Engineer: The target is the disintegrin domain of agkistin, a zinc metalloproteinase-disintegrin from Gloydius halys. Its site consists mostly of loops.

Target sequence: PPVCGNYYLEVGEDCDCGPPANCQNPCCDAATCRLTPGSQCAEGLCCEQCSFMKEGTVCRIARGDDLDDYCNGISAGCPRNPSHA

Starting minibinder, 77 residues: SAELARRERLFRQNEAAVIREIFRELGGRGSDAEARAALRRYLEEEGLPHLFEEQADLFVESFNYFKEHGAAREAAQ

Predicted starting complex, target first:
Amino acid sequence: PPVCGNYYLEVGEDCDCGPPANCQNPCCDAATCRLTPGSQCAEGLCCEQCSFMKEGTVCRIARGDDLDDYCNGISAGCPRNPSHA
Amino acid sequence: SAELARRERLFRQNEAAVIREIFRELGGRGSDAEARAALRRYLEEEGLPHLFEEQADLFVESFNYFKEHGAAREAAQ
Repeated sequence: PPVCGNYYLEVGEDCDCGPPANCQNPCCDAATCRLTPGSQCAEGLCCEQCSFMKEGTVCRIARGDDLDDYCNGISAGCPRNPSHA
Repeated sequence: SAELARRERLFRQNEAAVIREIFRELGGRGSDAEARAALRRYLEEEGLPHLFEEQADLFVESFNYFKEHGAAREAAQ
């Protein structure tokens, strides 16, 4: 069974922000490793105030020749911009 | 400012992911000093160097907890 409270996100857990005393994530119930009521997500650059950020929101600023990375509106992660081809 | 406060909240929200990332960057090891240095670099890159003094001790405690409990589960698969 998954072990809750060790910072290791396992299959069967929604989130894992460590022991309750250490958890700084309001989107995650540290005692149960479930999302708090009303939350869509708990972790990721496209997870703001426990909800997915809008598609097209810049979540990583380009440096040098890179392009900005954008949220896709349906997940919490900030995908890397693929090469142009 | 409001944007700075937002970025601070995002860091605190994602601390577990930062711990896992730094653990991998340090090759699955990491002394207290190495973890502190990695956190300092991370915060500087994110524009949040002022959080280092506030967050460093908690981070090292949490990082060591992950090493002892979380990483052991990851390695056992």

Analyst: Binder helices 1 and 3 face the site. All structures and binding effects here are computed, not measured, and may be mistaken.

Engineer: Does R12Q/S62Y/H69V disrupt the binder's association with the target?

Analyst: Yes, predicted association suffers. In helix 3, binder Y62 trades serine's hydrogen bond to target Y7 for packing on target N22. Binder Q12 only grazes target Q24, while V69 gains packing on target N6 and Y8. The start remains the incumbent, our best so far.

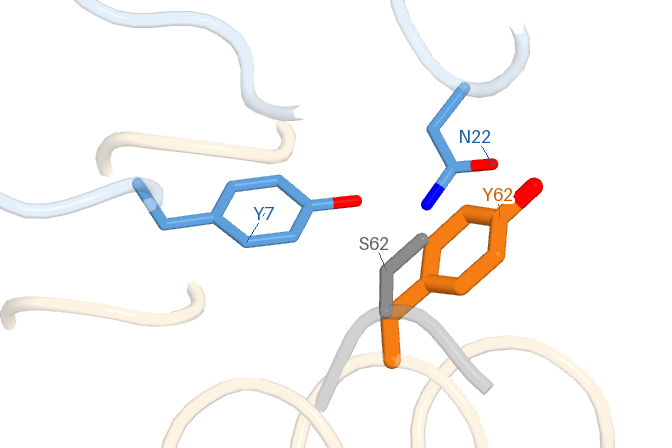
S62Y near target Y7 and N22, with the old side chain gray, the new orange and target residues blue. Only one of the repeated predictions is pictured each time, with dashes for its possible hydrogen bonds; the text goes by what most predictions agree on, which may be fewer bonds.

Engineer: True or false: A16Y/R73K strengthens binding.

Analyst: False; predicted binding weakens. Binder A16 originally rests against target Y7, and R73 forms a salt bridge with target E10. The variant cannot be placed reliably, so its contacts offer no explanation.

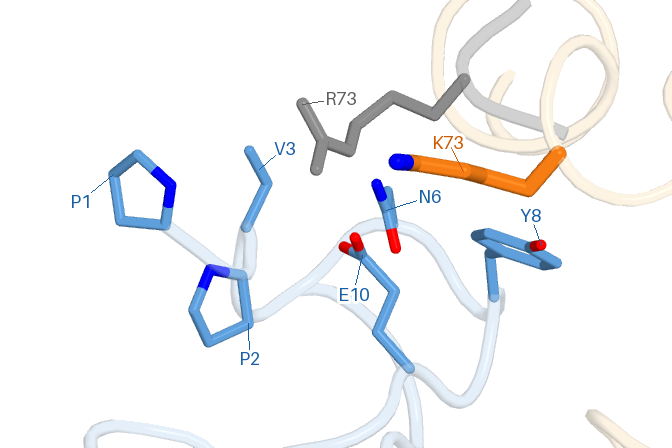
R73K laid onto the earlier pose, near target P1, V3, Y8 and E10.

Engineer: Claim: Q13F and the incumbent bind about equally. True or false?

Analyst: False; the variant is predicted to bind worse. In helix 1, phenylalanine packs against target N25, P26 and C27 but cannot make glutamine's hydrogen bond to the target C47 backbone, which probably matters.

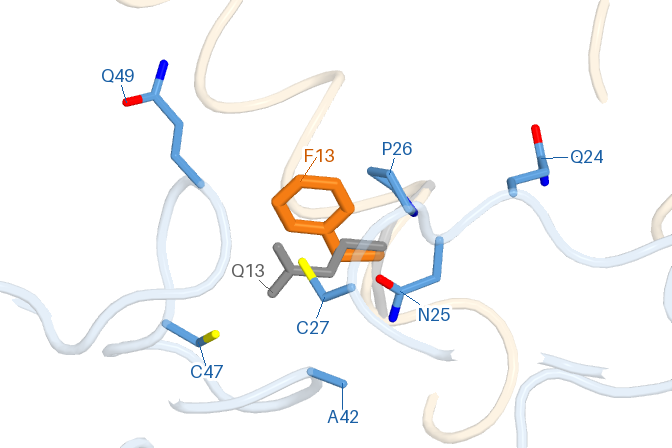
Q13F near target N25, P26, C27 and C47.

Engineer: I'm tempted to drop L58S/E74A. Would I miss a better binder?

Analyst: Yes, keep it; predicted binding improves, making it the incumbent. Binder S58 gives up leucine's packing on target N22 and Q24, while A74 still touches target Y8. Binder Q13 gains packing on target C47, but the contacts don't clearly explain the improvement.

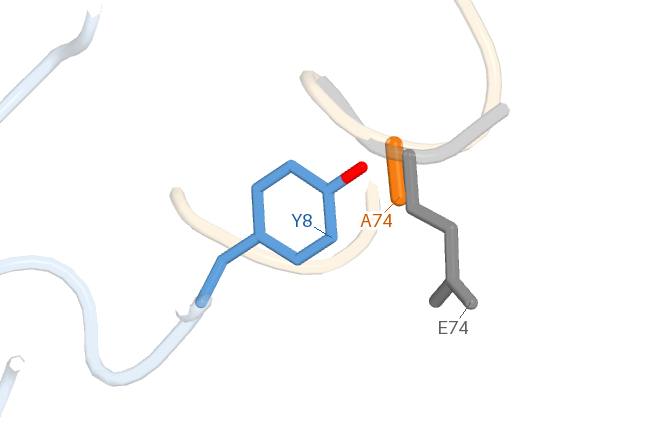
E74A beside target Y8.

Engineer: Does N14H disrupt association?

Analyst: No, it promotes predicted association and carries forward. Histidine in helix 1 keeps the hydrogen bond to the target G44 backbone and adds packing on target E43. Its ring plausibly covers more of that loop while remaining polar.

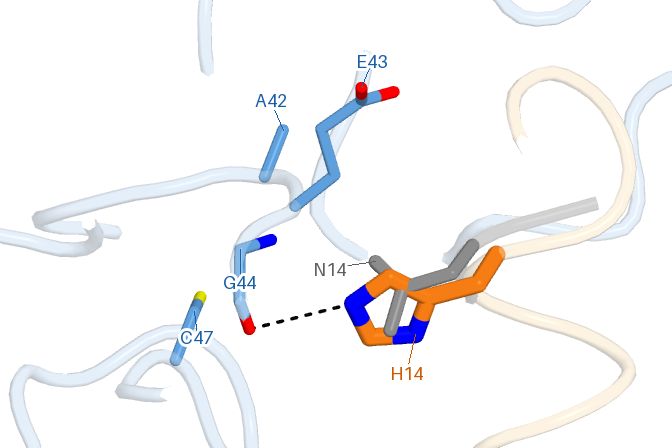
N14H near target A42, E43 and G44.

Engineer: True or false: Y65S strengthens binding.

Analyst: False; computed binding gets far weaker. Binder Y65, in helix 3, lies against target N6, Y7 and P19, whereas serine hardly reaches Y7. Losing that broad aromatic surface is the likely cost.

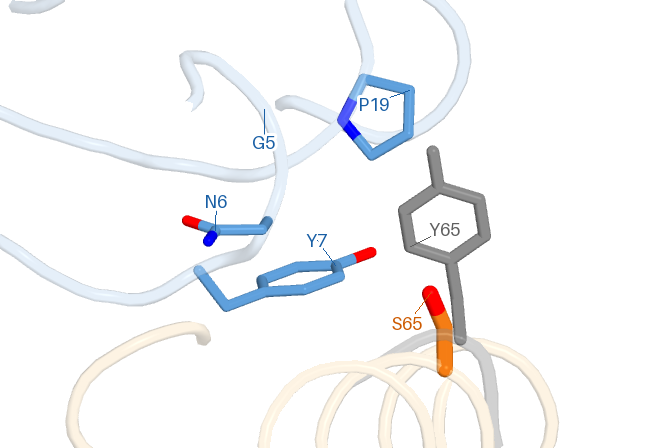
Y65S near target N6, Y7 and P19.

Engineer: Claim: R6M/R12D/E15L binds about as well as the incumbent. True?

Analyst: False; it is predicted to bind far worse. Binder M6 loses the salt bridge to target E48, and D12 and L15 both lose hydrogen bonds to target Q24. This trial cannot separate those losses along helix 1.

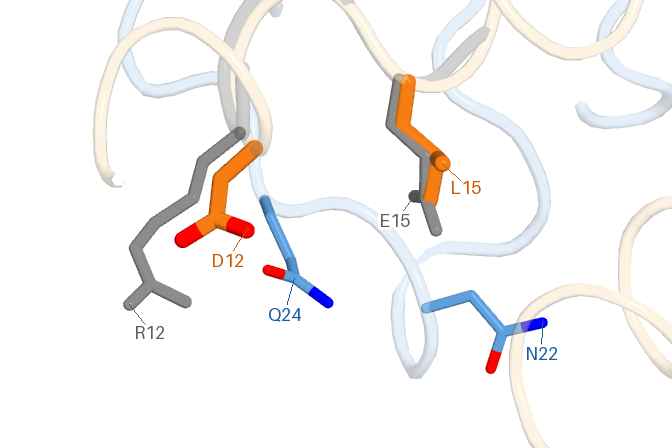
R12D/E15L near target N22 and Q24.

Engineer: Would dropping R9Y/S62L mean missing a better binder?

Analyst: No, drop it; expected binding declines sharply. Binder R9 only brushes target E48 and Q49, while S62 makes a hydrogen bond to target Y7 that leucine's side chain cannot. With no dependable pose for the variant, the cause is uncertain.

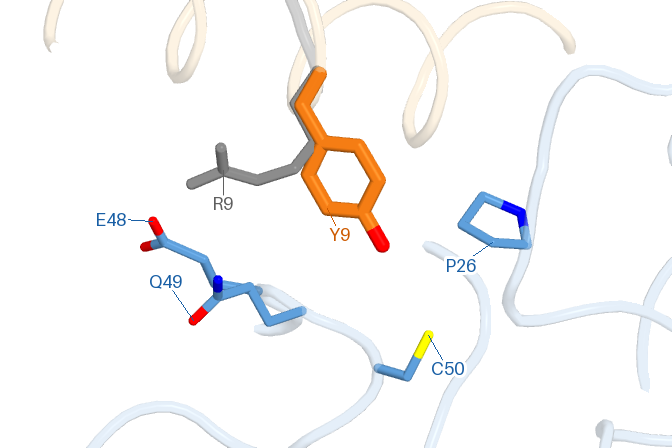
R9Y laid onto the earlier pose, near target E48 and Q49.

Engineer: Does R6M/A16S/R20T disrupt association?

Analyst: Yes, severely, in the prediction. Removing the arginines costs salt bridges to target E48 and E43, plus a hydrogen bond to the target Y7 backbone. Binder S16 gains a bond to the target D16 backbone, apparently too little compensation.

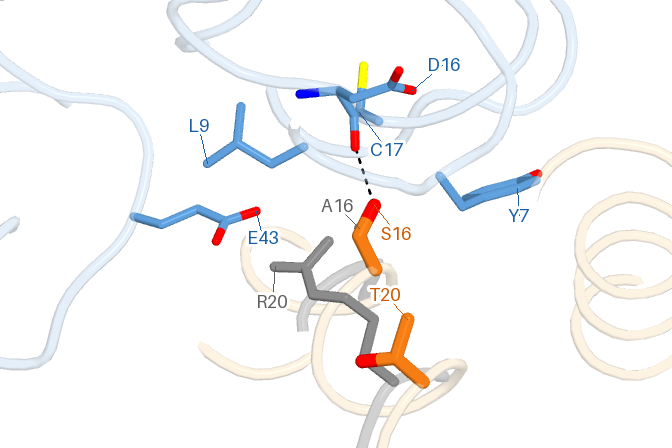
A16S/R20T near target Y7, D16 and E43.

Engineer: True or false: R20K/S62Y strengthens binding.

Analyst: False; predicted binding is much weaker. Binder R20 and S62 both hydrogen-bond to target Y7 in the incumbent. Lysine keeps the charge with fewer donor groups and tyrosine adds bulk, but no trustworthy pose shows what either does.

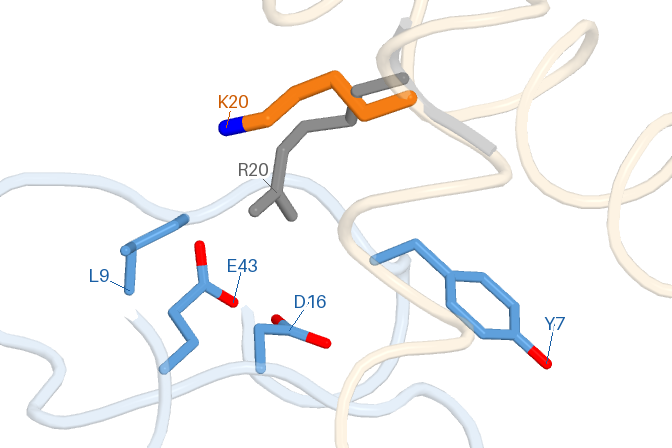
R20K laid onto the earlier pose, near target Y7, D16 and E43.

Engineer: Claim: L10R/A33E and the incumbent bind about equally. True or false?

Analyst: False; the variant is predicted to bind better and becomes the incumbent. Where leucine simply touches target E48, binder R10 forms a salt bridge and also hydrogen-bonds to the backbone of target G44, L45 and C47. Binder E33, in helix 2, makes no lasting contact, though neither replacement is tried alone.

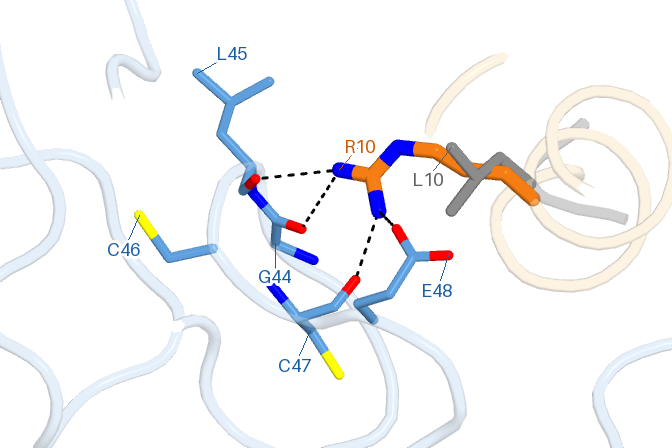
L10R near target G44, L45, C47 and E48.

Engineer: I'm tempted to drop Q13Y/A17E. Would I lose a better binder?

Analyst: No; modelled binding falls steeply. Binder Y13 packs against target P26 but loses glutamine's hydrogen bond to the target A42 backbone. Binder E17 gains a bond to the target G44 backbone, yet sits near target E43, where like charges may repel.

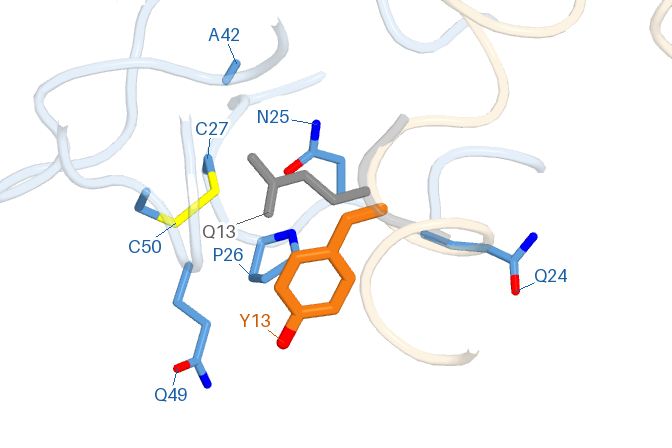
Q13Y near target N25, P26, C27 and A42.

Engineer: Does R9Y/Q13N disrupt association?

Analyst: Yes, predicted association is far poorer. Binder Y9 touches target Q49 as arginine does. Binder N13 keeps its backbone bond to target N25 but loses glutamine's packing and its bond to target A42, suggesting the shorter amide cannot reach.

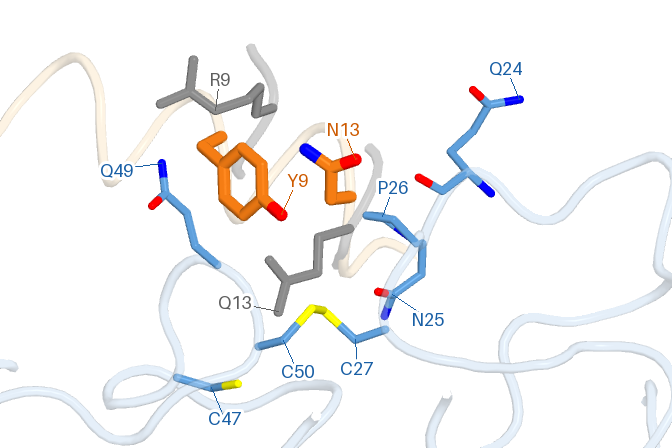
R9Y/Q13N near target N25, C27 and Q49.

Engineer: True or false: E15P/A74E strengthens binding.

Analyst: False; computed binding weakens greatly. Binder P15 loses the hydrogen bond to target Q24 and may distort helix 1, where R10 also loses its salt bridge to target E48. Binder E74 contacts target Y8 as alanine does.

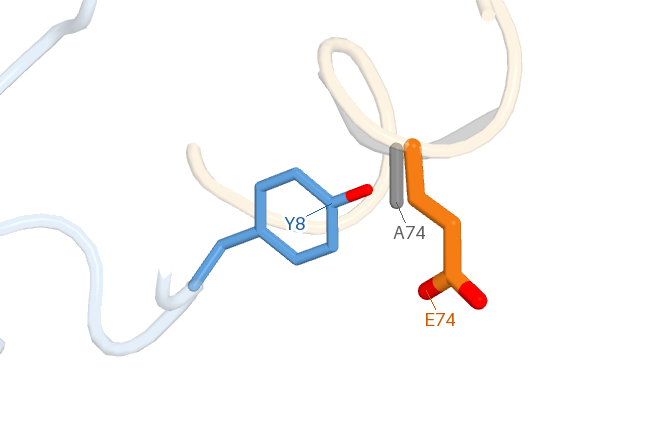
A74E beside target Y8.

Engineer: Claim: E15A/S58L/E61N binds about as well as the incumbent. True?

Analyst: False; it is expected to bind better, and all three replacements carry forward. Binder A15 gives up the hydrogen bond to target Q24, but restored L58 packs against target N22 and Q24. Binder N61 and S62 both gain hydrogen bonds to target N22. Together, these helix 3 contacts may outweigh the loss.

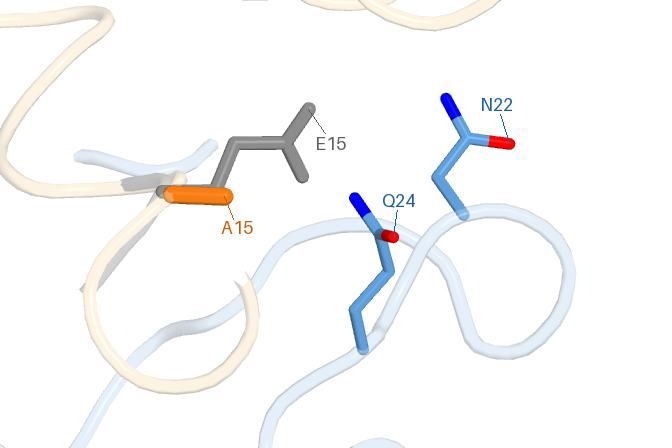
E15A near target N22 and Q24.

Engineer: Would leaving S62Y/A74L off the panel mean missing a better binder?

Analyst: No, leave it off; predicted binding drops sharply. Binder Y62 still touches target Y7 but loses serine's hydrogen bonds to target Y7 and N22. Binder L74 loses alanine's contact with target Y8. Either larger side chain may fit poorly.

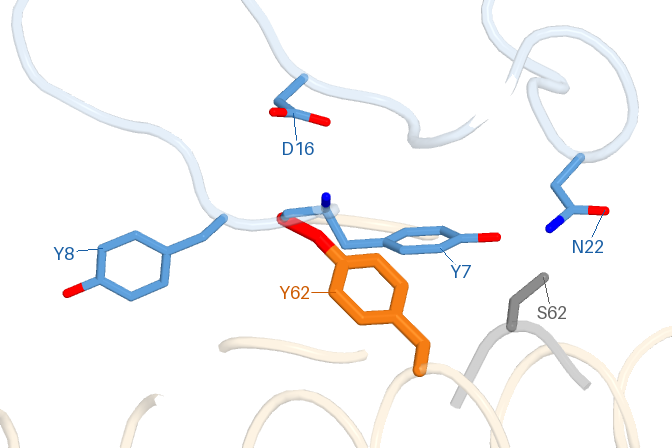
S62Y near target Y7, Y8, D16 and N22.

Engineer: Does Q13D/L58K disrupt association?

Analyst: Yes, the predicted disruption is large. Binder D13 keeps only its backbone bond to target N25, and K58 loses leucine's packing on target N22 and Q24. Both helices seem to lose their close fit.

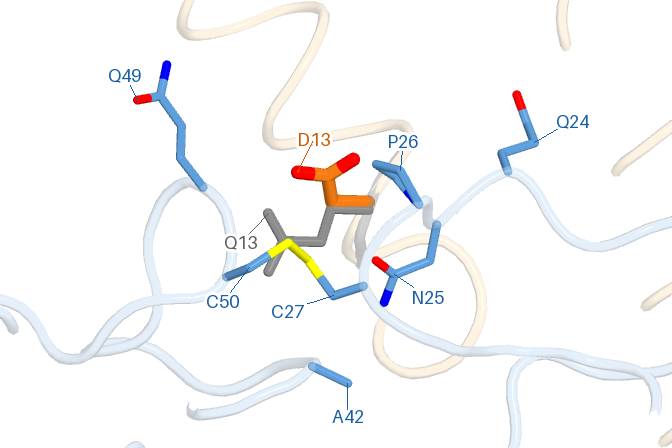
Q13D near target N25, C27 and A42.

Engineer: True or false: R9N/R10I/H14R strengthens binding.

Analyst: False; modelled binding weakens. Binder N9 loses contact with target Q49, and I10 loses arginine's hydrogen bonds and its salt bridge to target E48. Binder R14 touches target L45 instead of E43 and G44, so the polar hold on this loop appears reduced.

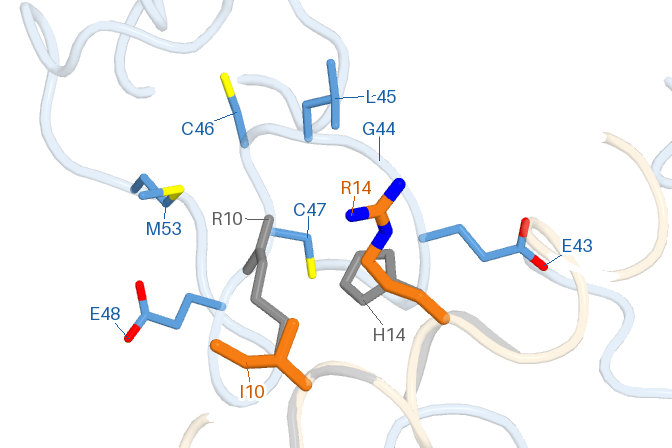
R10I/H14R near target E43, G44, L45 and E48.

Engineer: Claim: R10L/S62N and the incumbent bind about equally. True or false?

Analyst: False; the variant is predicted to bind worse. Binder L10 touches target E48 without arginine's salt bridge or hydrogen bonds. Binder N62 preserves serine's bonds to target Y7 and N22, but binder L58 and N61 lose their contacts with N22. Either replacement could contribute.

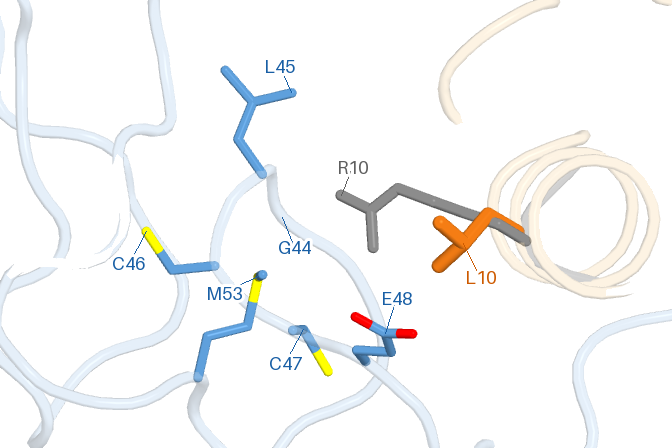
R10L near target G44, L45, C47 and E48.

Engineer: Which design comes out best overall?

Analyst: The one carrying L10R/N14H/E15A/A33E/E61N/E74A, with position 58 back at leucine. It is predicted to bind far better than the start, and its interface is modelled with confidence.

Final sequence: SAELARRERRFRQHAAAVIREIFRELGGRGSDEEARAALRRYLEEEGLPHLFEEQADLFVNSFNYFKEHGAARAAAQ

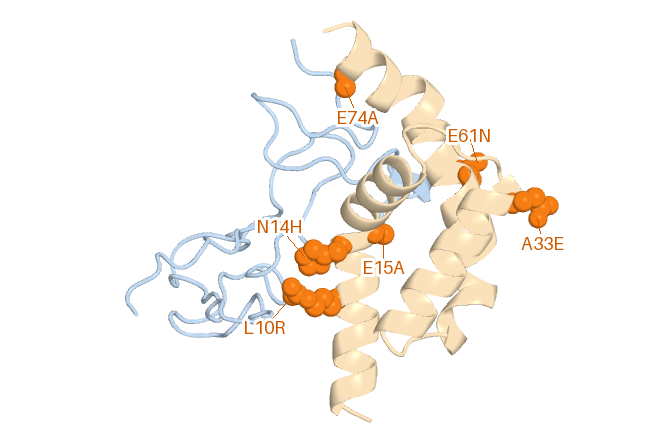
The final complex, with the target pale blue, the binder pale orange and side chains differing from the start as orange spheres.

Engineer: What does this target want from a binder?

Analyst: On binder helix 1, the predictions favor positive charge and hydrogen-bond donors: R6 and R10 for target E48, R20 for target E43, and R10, Q13 and H14 for the backbone of that same loop. Glutamine seems to have the reach and polarity for position 13, since variants with aromatic or shorter side chains there all fare worse.

On helix 3, they favor aromatic Y65 against target Y7 and P19, and small, polar S62 bonding to target Y7 and N22, with binder N61 alongside. Binder F66 and R73 hold the region around target Y8 and E10. Position 58 is less settled, as serine and leucine each appear in an improvement.

The predictions disfavor shrinking binder Y65, removing the salt-bridging arginines, bulk at 62, proline at 15 and acid near target E43. Apart from N14H, Q13F and Y65S, these preferences are inferred from contacts and combined replacements.